Client: What surface of the target does the binder cover?

Consultant: The target is a DUF35 domain-containing protein from Micrococcaceae. The binder, a nanobody, lies across an exposed, partly hydrophobic loop and the neighboring strands. Structures and outcomes here are all computed, with no binding measurements behind them.

Client: The target sequence is MTSTASCTNTGIYRIIPSANGSFPLLPDSPRGSDATPLVRLSSTHLKNDPPTVDLSVALFEVSSPASKDFPGLALGQEATFDGYTIRITSICEGEVRFDLVQQPG

The starting nanobody, numbered sequentially rather than by an antibody scheme, is QVQLQESGGGLVQPGGSLRLSCAASGRISSKDLSSWFRQAPGKEREFVAVASWGGGSAFYADSVQGRFTVSRDDAKNTVYLQMNSLKPEDTAVYYCAIQQRVGEYDSYTYWGQGTQVTVSS

Modelled complex:
């Protein structure tokens, strides 16, 4: 049973299916705007208990790996990459939201 | 006020190569995201690649990693998608897109009209 409690509609950043050409625009990396990581929604699992999302983060200027995957994130869970930490704040049909709880610099 | 025009699509045999171009007009910032998408008949549009306009690196969908490469010519305001080792499943209309920040947390995405790529014997 999908929990409506996870769809809080809170969070300053949002991720929608990438087919809509829209990606979260995080604050610039200290290494420059061209090094700012790009968070992408890989999958939403609304039927999981609790609901979860899979994220894939593009890490620019990192020689290997080119991406870092965060499978199975539920409401309140965090992902850390390149000095950024985000916390999932909403899991809705067609939209995931998060807050930025840490940024580099 | 960004307008995008793709070109370079066509018919190619499996194993062949094509280079798509996306010529942009209007004001583009180095922080804007350039991206490629594709849509095959009967399927939803899917992500292919993304890079910041000013950046040197791109991020690719798993299905094209190692075969497709994004590059940019800043003087011409043009982004390229080099497609190598083409397979029939790459057949689609390919779109370029530019995403620009609007305000602090929102954005707007401009789309090209698309260019057809057909990979067939």
């Amino acid at each position: 049973m999908t929990s409506t409690a996870s769809c809080t509609n809170t969070g300053i950043y949002r991720i929608i299916p990438s087919a809509n050409g829209s990606f979260p625009l995080l604050p610039d990396s200290p290494r420059g705007s061209d090094a700012t990581p790009l968070v992408r929604l890989s999958s939403t699992h609304l039927k999981n208990d609790p609901p979860t999302v899979d994220l894939s983060v593009a890490l620019f200027e990192v020689s290997s790996p080119a991406s870092k995957d965060f499978p199975g994130l539920a409401l309140g869970q965090e992902a850390t990459f390149d000095g950024y930490t985000i916390r999932i704040t909403s899991i809705c049909e067609g939209e995931v939201r998060f807050d930025l709880v840490q940024q580099p610099g | 006020q960004v307008q995008l025009q793709e070109s370079g699509g066509g018919l190619v045999q499996p194993g062949g190569s094509l280079r798509l171009s996306c010529a942009a007009s209007g004001r583009i910032s180095s922080k804007d995201l350039s991206s490629w998408f594709r849509q095959a008949p009967g399927k939803e549009r899917e992500f292919v690649a993304v890079a910041s306009w000013g950046g040197g690196s791109a991020f690719y969908a798993d299905s094209v990693q190692g075969r497709f490469t994004v590059s940019r010519d800043d003087a011409k305001n043009t982004v390229y998608l080099q497609m190598n080792s083409l397979k029939p499943e790459d057949t689609a209309v390919y779109y370029c897109a530019i995403q620009q920040r609007v305000g602090e947390y929102d954005s707007y995405t401009y789309w090209g009209q698309g260019t057809q790529v057909t990979v067939s014997s």

The first mutant takes the binder's Ala58 to Leu and Gln99 to Met. What do those residues do?

Consultant: Ala58, in CDR2, has no stable contact. Gln99, in CDR3, lies against the target's Ser22 and Leu25 and hydrogen bonds to its Phe23 backbone. Predicted binding is sharply reduced, and no reliable complex emerges. Methionine cannot reproduce the amide's hydrogen bond, a possible cause, though Leu58 may contribute.

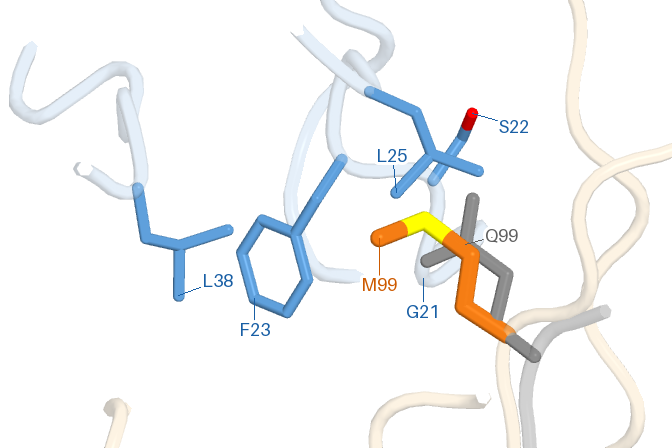
Gln99 to Met near the target's Ser22, Phe23 and Leu25, with the old side chain gray, the new one orange and target residues blue. Only one of the repeated predictions is pictured each time, with dashes for its possible hydrogen bonds; the text follows the consensus of the predictions, so the two can differ.

Client: What about Ser52 to Trp, Gly54 to Leu and Phe59 to Asp, all in CDR2?

Consultant: Ser52 and Gly54 only graze the target's Asp34, while Phe59 rests on its Arg40 and Ala58. Predicted binding is improved, and this becomes the baseline, the design that mutants are made from and compared with. Trp52 reaches the target's Leu25, Thr36 and Leu38 and hydrogen bonds to the Thr36 backbone. Asp59 forms a salt bridge with Arg40, and Leu54 finds no lasting partner. The indole plausibly covers surface that serine cannot reach, but this mutant does not separate the three effects.

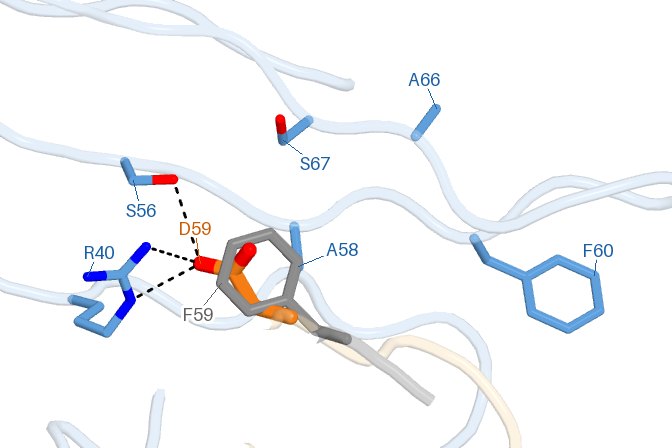
Phe59 to Asp beside the target's Arg40, Ala58 and Phe60.

Client: And Ser30 to Thr with Leu33 to Asp, in CDR1?

Consultant: Ser30 makes no consistent contact, whereas Leu33 nestles against the target's Phe23, Leu25 and Leu38. The pair is predicted to impair binding severely, leaving no trustworthy pose. Burying a carboxylate among hydrophobic side chains is costly, so Asp33 is the likelier culprit.

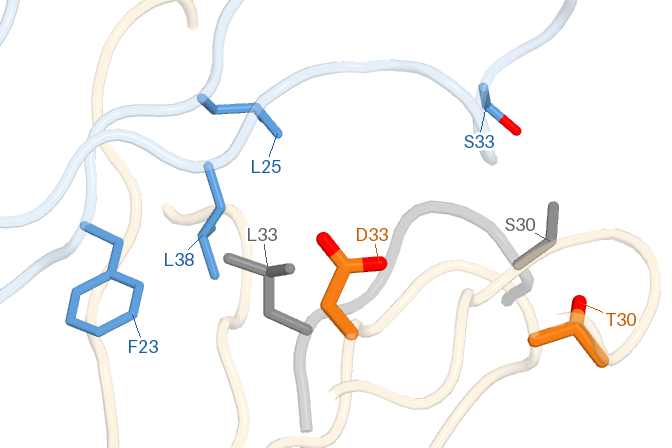
Leu33 to Asp and Ser30 to Thr, with the target's Phe23, Leu25, Ser33 and Leu38.

Client: Suppose the binder's Asp59 goes back to Phe.

Consultant: Asp59 holds the salt bridge to the target's Arg40 and touches its Ala58. The mutant is a better predicted binder and takes over as baseline. Phe59 spreads across the target's Ala58, Phe60 and Ser67. Elsewhere, the binder's Arg101 gains a salt bridge to Asp28, and its Arg45 loses a hydrogen bond to the Ala19 backbone. Covering this patch with a ring seems worth more than an exposed charge pair. The earlier gain therefore probably comes from Trp52, Leu54 or both.

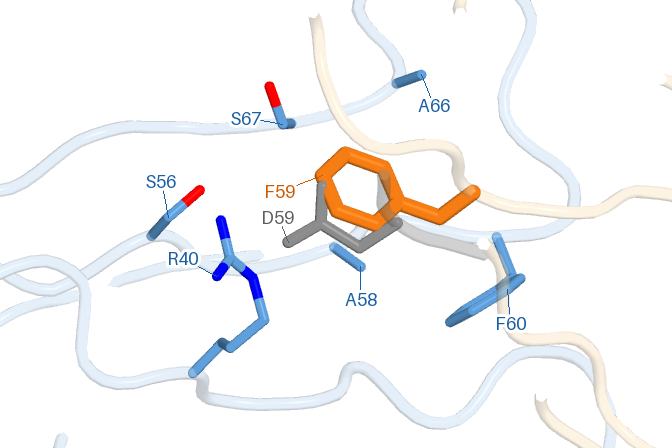
Asp59 to Phe among the target's Arg40, Ala58, Phe60 and Ser67.

Client: How about Gly56 to Asn with Tyr105 to Leu?

Consultant: The Gly56 backbone, in CDR2, hydrogen bonds to the target's Glu61, and Tyr105, in CDR3, leans on its Ile12 and Tyr13. Together they are predicted to improve binding, so both enter the baseline. The new residues keep the same partners. The binder's Lys31 now touches the target's Ser33 and its Arg45 regains the Ala19 bond, while its Arg101 loses the salt bridge. These shifts offer no clear explanation, and neither substitution can be credited alone.

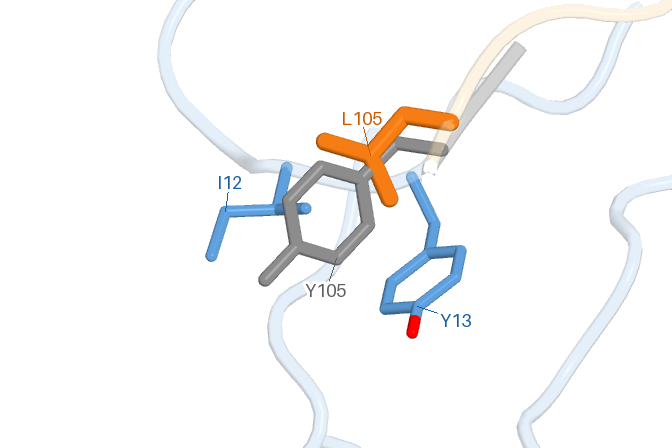
Tyr105 to Leu next to the target's Ile12 and Tyr13.

Client: What happens with Leu54 to Val, Ser57 to Gly and Arg101 to Leu?

Consultant: Leu54 brushes the target's Asp34. Ser57 hydrogen bonds to Glu61 through both backbone and side chain. Arg101 lies along the target's Leu25 and bonds to the backbone there and at Leu26. This is a much poorer predicted binder. Val54 still brushes Asp34, but Gly57 merely skims Phe60, and Leu101 keeps only the nonpolar contact. The binder's Trp52 and Asn56 lose their hydrogen bonds too. Removing polar anchors from two loops at once probably loosens the fit.

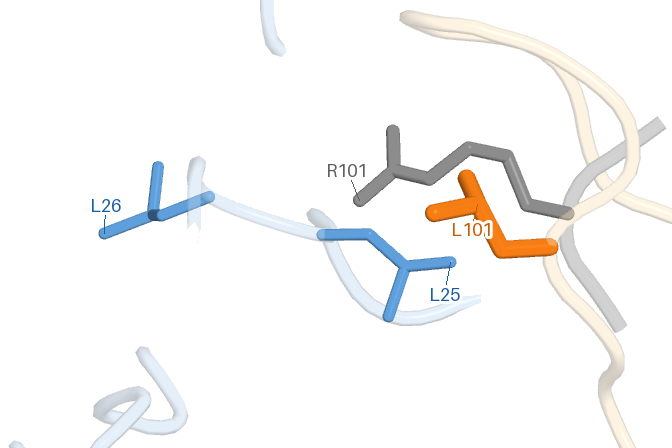
Arg101 to Leu by the target's Leu25 and Leu26.

Client: And Glu104 to Pro, in CDR3?

Consultant: Glu104 has no regular partner on the target. Predicted binding is essentially unchanged, and the baseline keeps glutamate. Proline also stays clear of the target, and the loop apparently accommodates its rigidity.

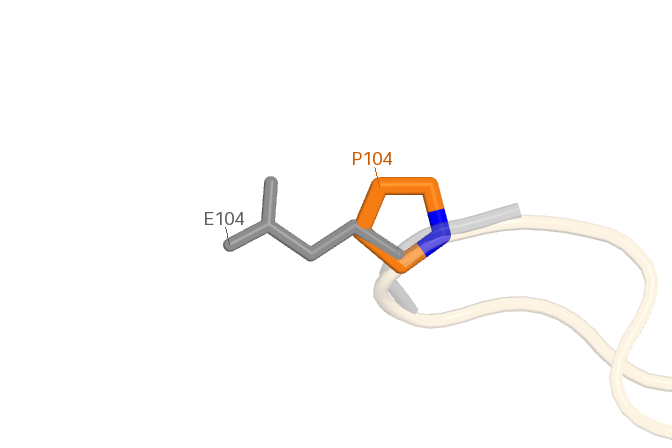
Glu104 to Pro, with no target residue near enough to draw.

Client: What of Ser35 to Val, Val50 to Tyr and Arg101 to Trp?

Consultant: Ser35, in CDR1, just reaches the target's Phe23. Val50, in CDR2, sits against Phe23 and Leu38, and Arg101 bonds to the target's loop backbone. Predicted binding is greatly reduced, with no dependable placement of the nanobody. Tyrosine may crowd the hydrophobic center, and tryptophan lacks arginine's flexible array of donors, but the causes cannot be separated.

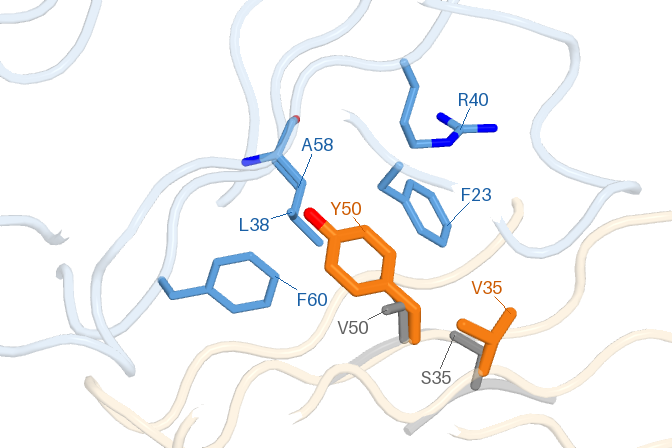
Val50 to Tyr and Ser35 to Val, overlaid on the baseline pose near the target's Phe23 and Leu38.

Client: Take Ala51 to Ser, Ser57 to Lys and Gln99 to Gly.

Consultant: Ala51 lightly touches the target's Phe60, Ser57 bonds to its Glu61, and Gln99 to its Phe23 backbone. The combination is predicted to impair binding heavily, and the pose becomes uncertain. Lysine might seem a natural partner for glutamate, but it is probably too long to copy serine's close hydrogen bonds. Glycine also removes the Gln99 amide, which could matter as much.

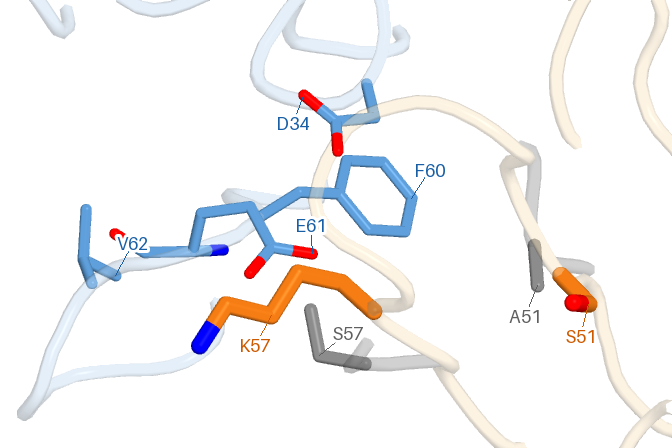
Ser57 to Lys and Ala51 to Ser, overlaid on the baseline pose near the target's Phe60 and Glu61.

Client: How does CDR3 respond to Leu105 to Pro with Ser107 to Arg?

Consultant: Leu105 covers the target's Ile12 and Tyr13, and Ser107 is at the fringe of its Ser22 and Leu25. The result is a far poorer predicted binder. Pro105 retains only a faint contact with Ile12, while Arg107 settles on Leu25. The binder's Arg101 gains the Asp28 salt bridge but loses its bond to the Leu25 backbone, and its Arg45 and Ser57 also lose bonds. Proline may distort the loop and uncover the hydrophobic patch, although Arg107 could share the blame.

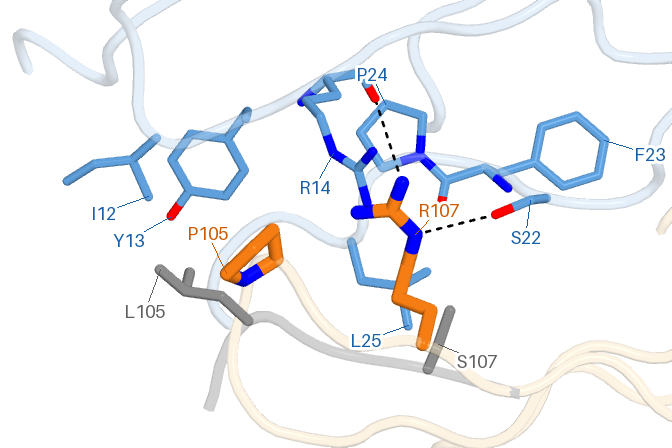
Leu105 to Pro and Ser107 to Arg, with the target's Ile12, Tyr13, Ser22 and Leu25.

Client: What about Lys31 to His, Asn56 to Tyr and Thr109 to Asn?

Consultant: Lys31, in CDR1, pairs with the target's Asp28 and touches its Ser33. The Asn56 backbone bonds to Glu61, and Thr109, in CDR3, to the Gly21 backbone. Predicted binding is markedly reduced. His31 offers Asp28 a hydrogen bond in place of the salt bridge, Tyr56 only grazes Asp34, and Asn109 switches to Ser22. The binder's Ser57 also loses part of its hold on Glu61. Several weakened polar links may add up.

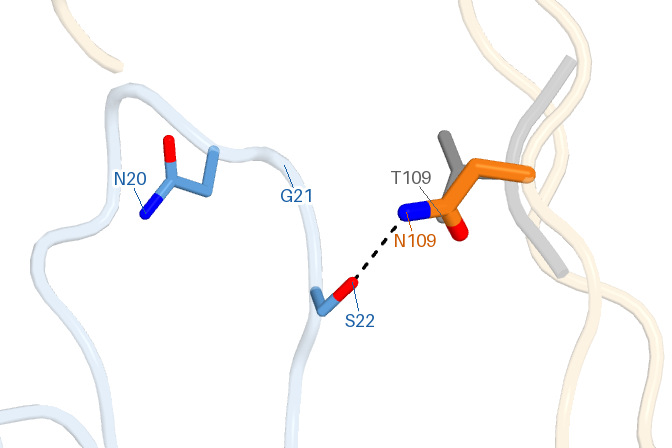
Thr109 to Asn beside the target's Asn20, Gly21 and Ser22.

Client: And Leu33 to Gly, Gly55 to Leu and Leu105 to Met?

Consultant: Leu33 meets the target's Phe23 and Leu38, Gly55 skirts its Asp34 and Glu61, and Leu105 rests on Ile12 and Tyr13. This too is a much poorer predicted binder, without a credible pose. Glycine at 33, like aspartate, removes hydrophobic cover from Phe23, and leucine at 55 may strain the CDR2 turn. Neither effect is isolated.

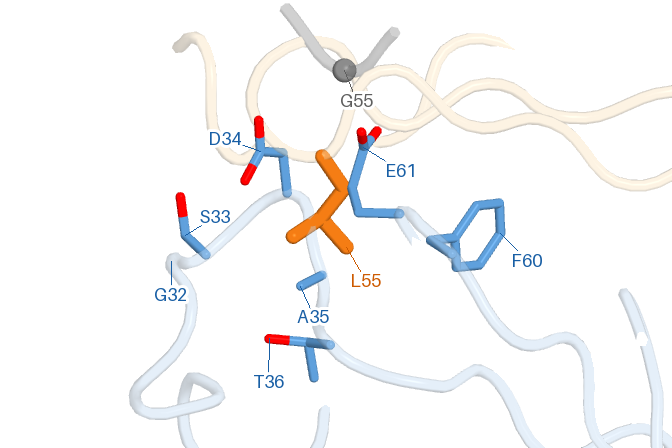
Gly55 to Leu, overlaid on the baseline pose near the target's Asp34 and Glu61.

Client: What does Asp106 to Glu do?

Consultant: Asp106, in CDR3, makes no sustained contact. Predicted binding stays about level, and the substitution is not carried forward. Glutamate just reaches the target's Leu25, presumably too lightly to matter, and the charge is the same.

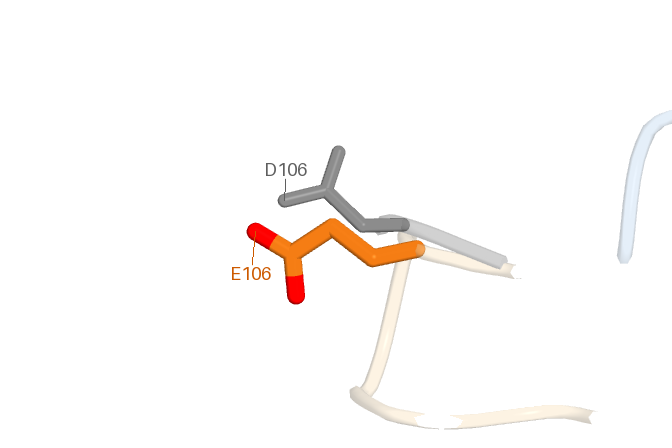
Asp106 to Glu, with no target residue close enough to show.

Client: And Ser57 to Pro by itself?

Consultant: Ser57 is hydrogen bonded to the target's Glu61. Proline is predicted to impair binding. It touches the target's Pro65, but the Glu61 bonds disappear, as does that of the binder's Asn56. With neither a hydroxyl nor a backbone NH, proline cannot donate hydrogen bonds, and the new nonpolar contact apparently fails to compensate.

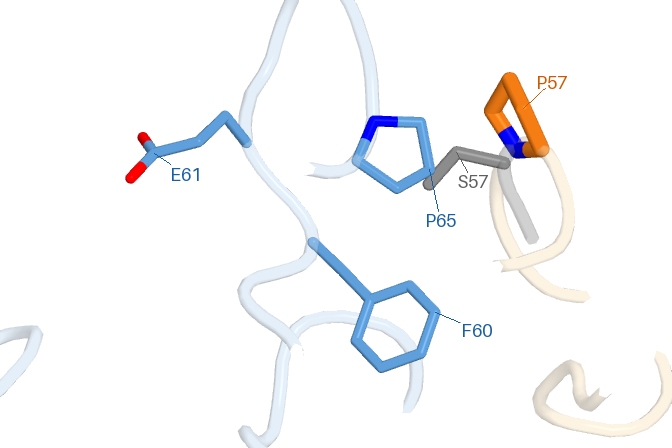
Ser57 to Pro near the target's Phe60, Glu61 and Pro65.

Client: What about Trp52 to Asn alone?

Consultant: Trp52 spans the target's Asp34, Thr36, Leu38 and Phe60 and bonds to the Thr36 backbone. Predicted binding is strongly reduced. Asn52 reaches only Asp34, and the binder's Asn56 and Ser57 lose hydrogen bonds to Glu61. The large ring seems both to fill this site and to brace CDR2, which supports a role for it in the earlier gain.

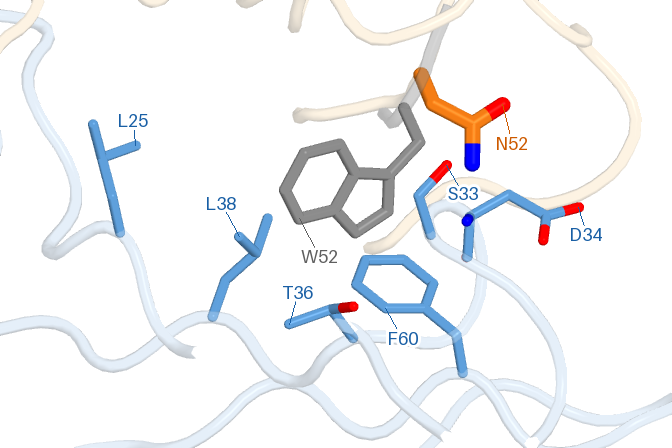
Trp52 to Asn among the target's Asp34, Thr36, Leu38 and Phe60.

Client: How do Ser30 to Thr, Val50 to Ile and Arg101 to Ile fare?

Consultant: Ser30 glances off the target's Ser33, Val50 contacts its Phe23 and Leu38, and Arg101 bonds to the Leu25 and Leu26 backbone. They make a far poorer predicted binder, with no convincing complex. Isoleucine cannot supply arginine's side-chain hydrogen bonds, and even an extra carbon at 50 may crowd Phe23. Both positions change only alongside others, so these remain inferences.

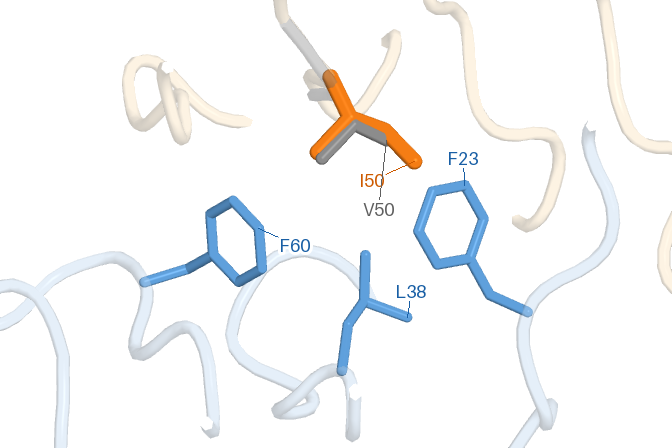
Val50 to Ile, overlaid on the baseline pose by the target's Phe23, Leu38 and Phe60.

Client: Which design is best overall?

Consultant: The baseline carrying Ser52 to Trp, Gly54 to Leu, Gly56 to Asn and Tyr105 to Leu. It is a far better predicted binder than the start, with a confidently modelled interface. Its sequence is QVQLQESGGGLVQPGGSLRLSCAASGRISSKDLSSWFRQAPGKEREFVAVAWWLGNSAFYADSVQGRFTVSRDDAKNTVYLQMNSLKPEDTAVYYCAIQQRVGELDSYTYWGQGTQVTVSS

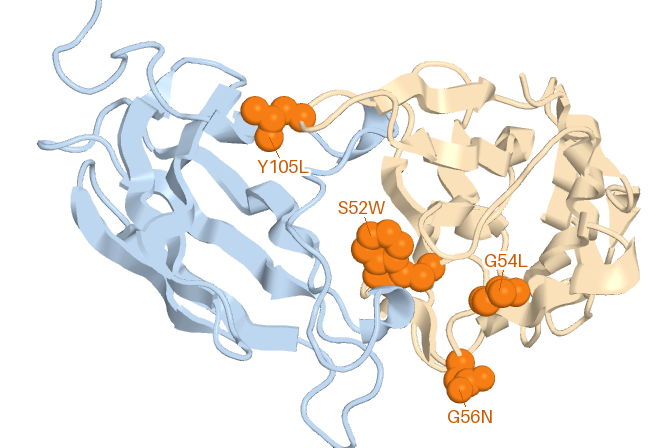
The final complex, with the target pale blue, the binder pale orange and side chains that differ from the start as orange spheres.

Client: So what does this target want from a binder?

Consultant: The predictions favor a hydrophobic center with well-placed hydrogen bonds around it. Single substitutions give the firmest evidence: a large aromatic at binder position 52 over the target's Thr36, Leu38 and Phe60, phenylalanine rather than aspartate at 59, and serine rather than proline at 57, facing Glu61.

Combined substitutions suggest keeping the binder's aliphatic Leu33 and Val50 against the target's Phe23 and Leu38, and a hydrophobic residue at 105 over Ile12 and Tyr13. They also favor the binder's Gln99, Arg101 and Thr109 bonding to the target's loop backbone, and its Lys31 pairing with Asp28. The framework's Phe37, Arg45, Phe47 and Trp111 also contact the target but are never varied, while positions 104 and 106 tolerate the changes tried.

The predictions argue against charge, gaps or extra bulk near the target's Phe23, against shrinking the binder's Trp52, and against trading hydrogen-bonding side chains for nonpolar ones.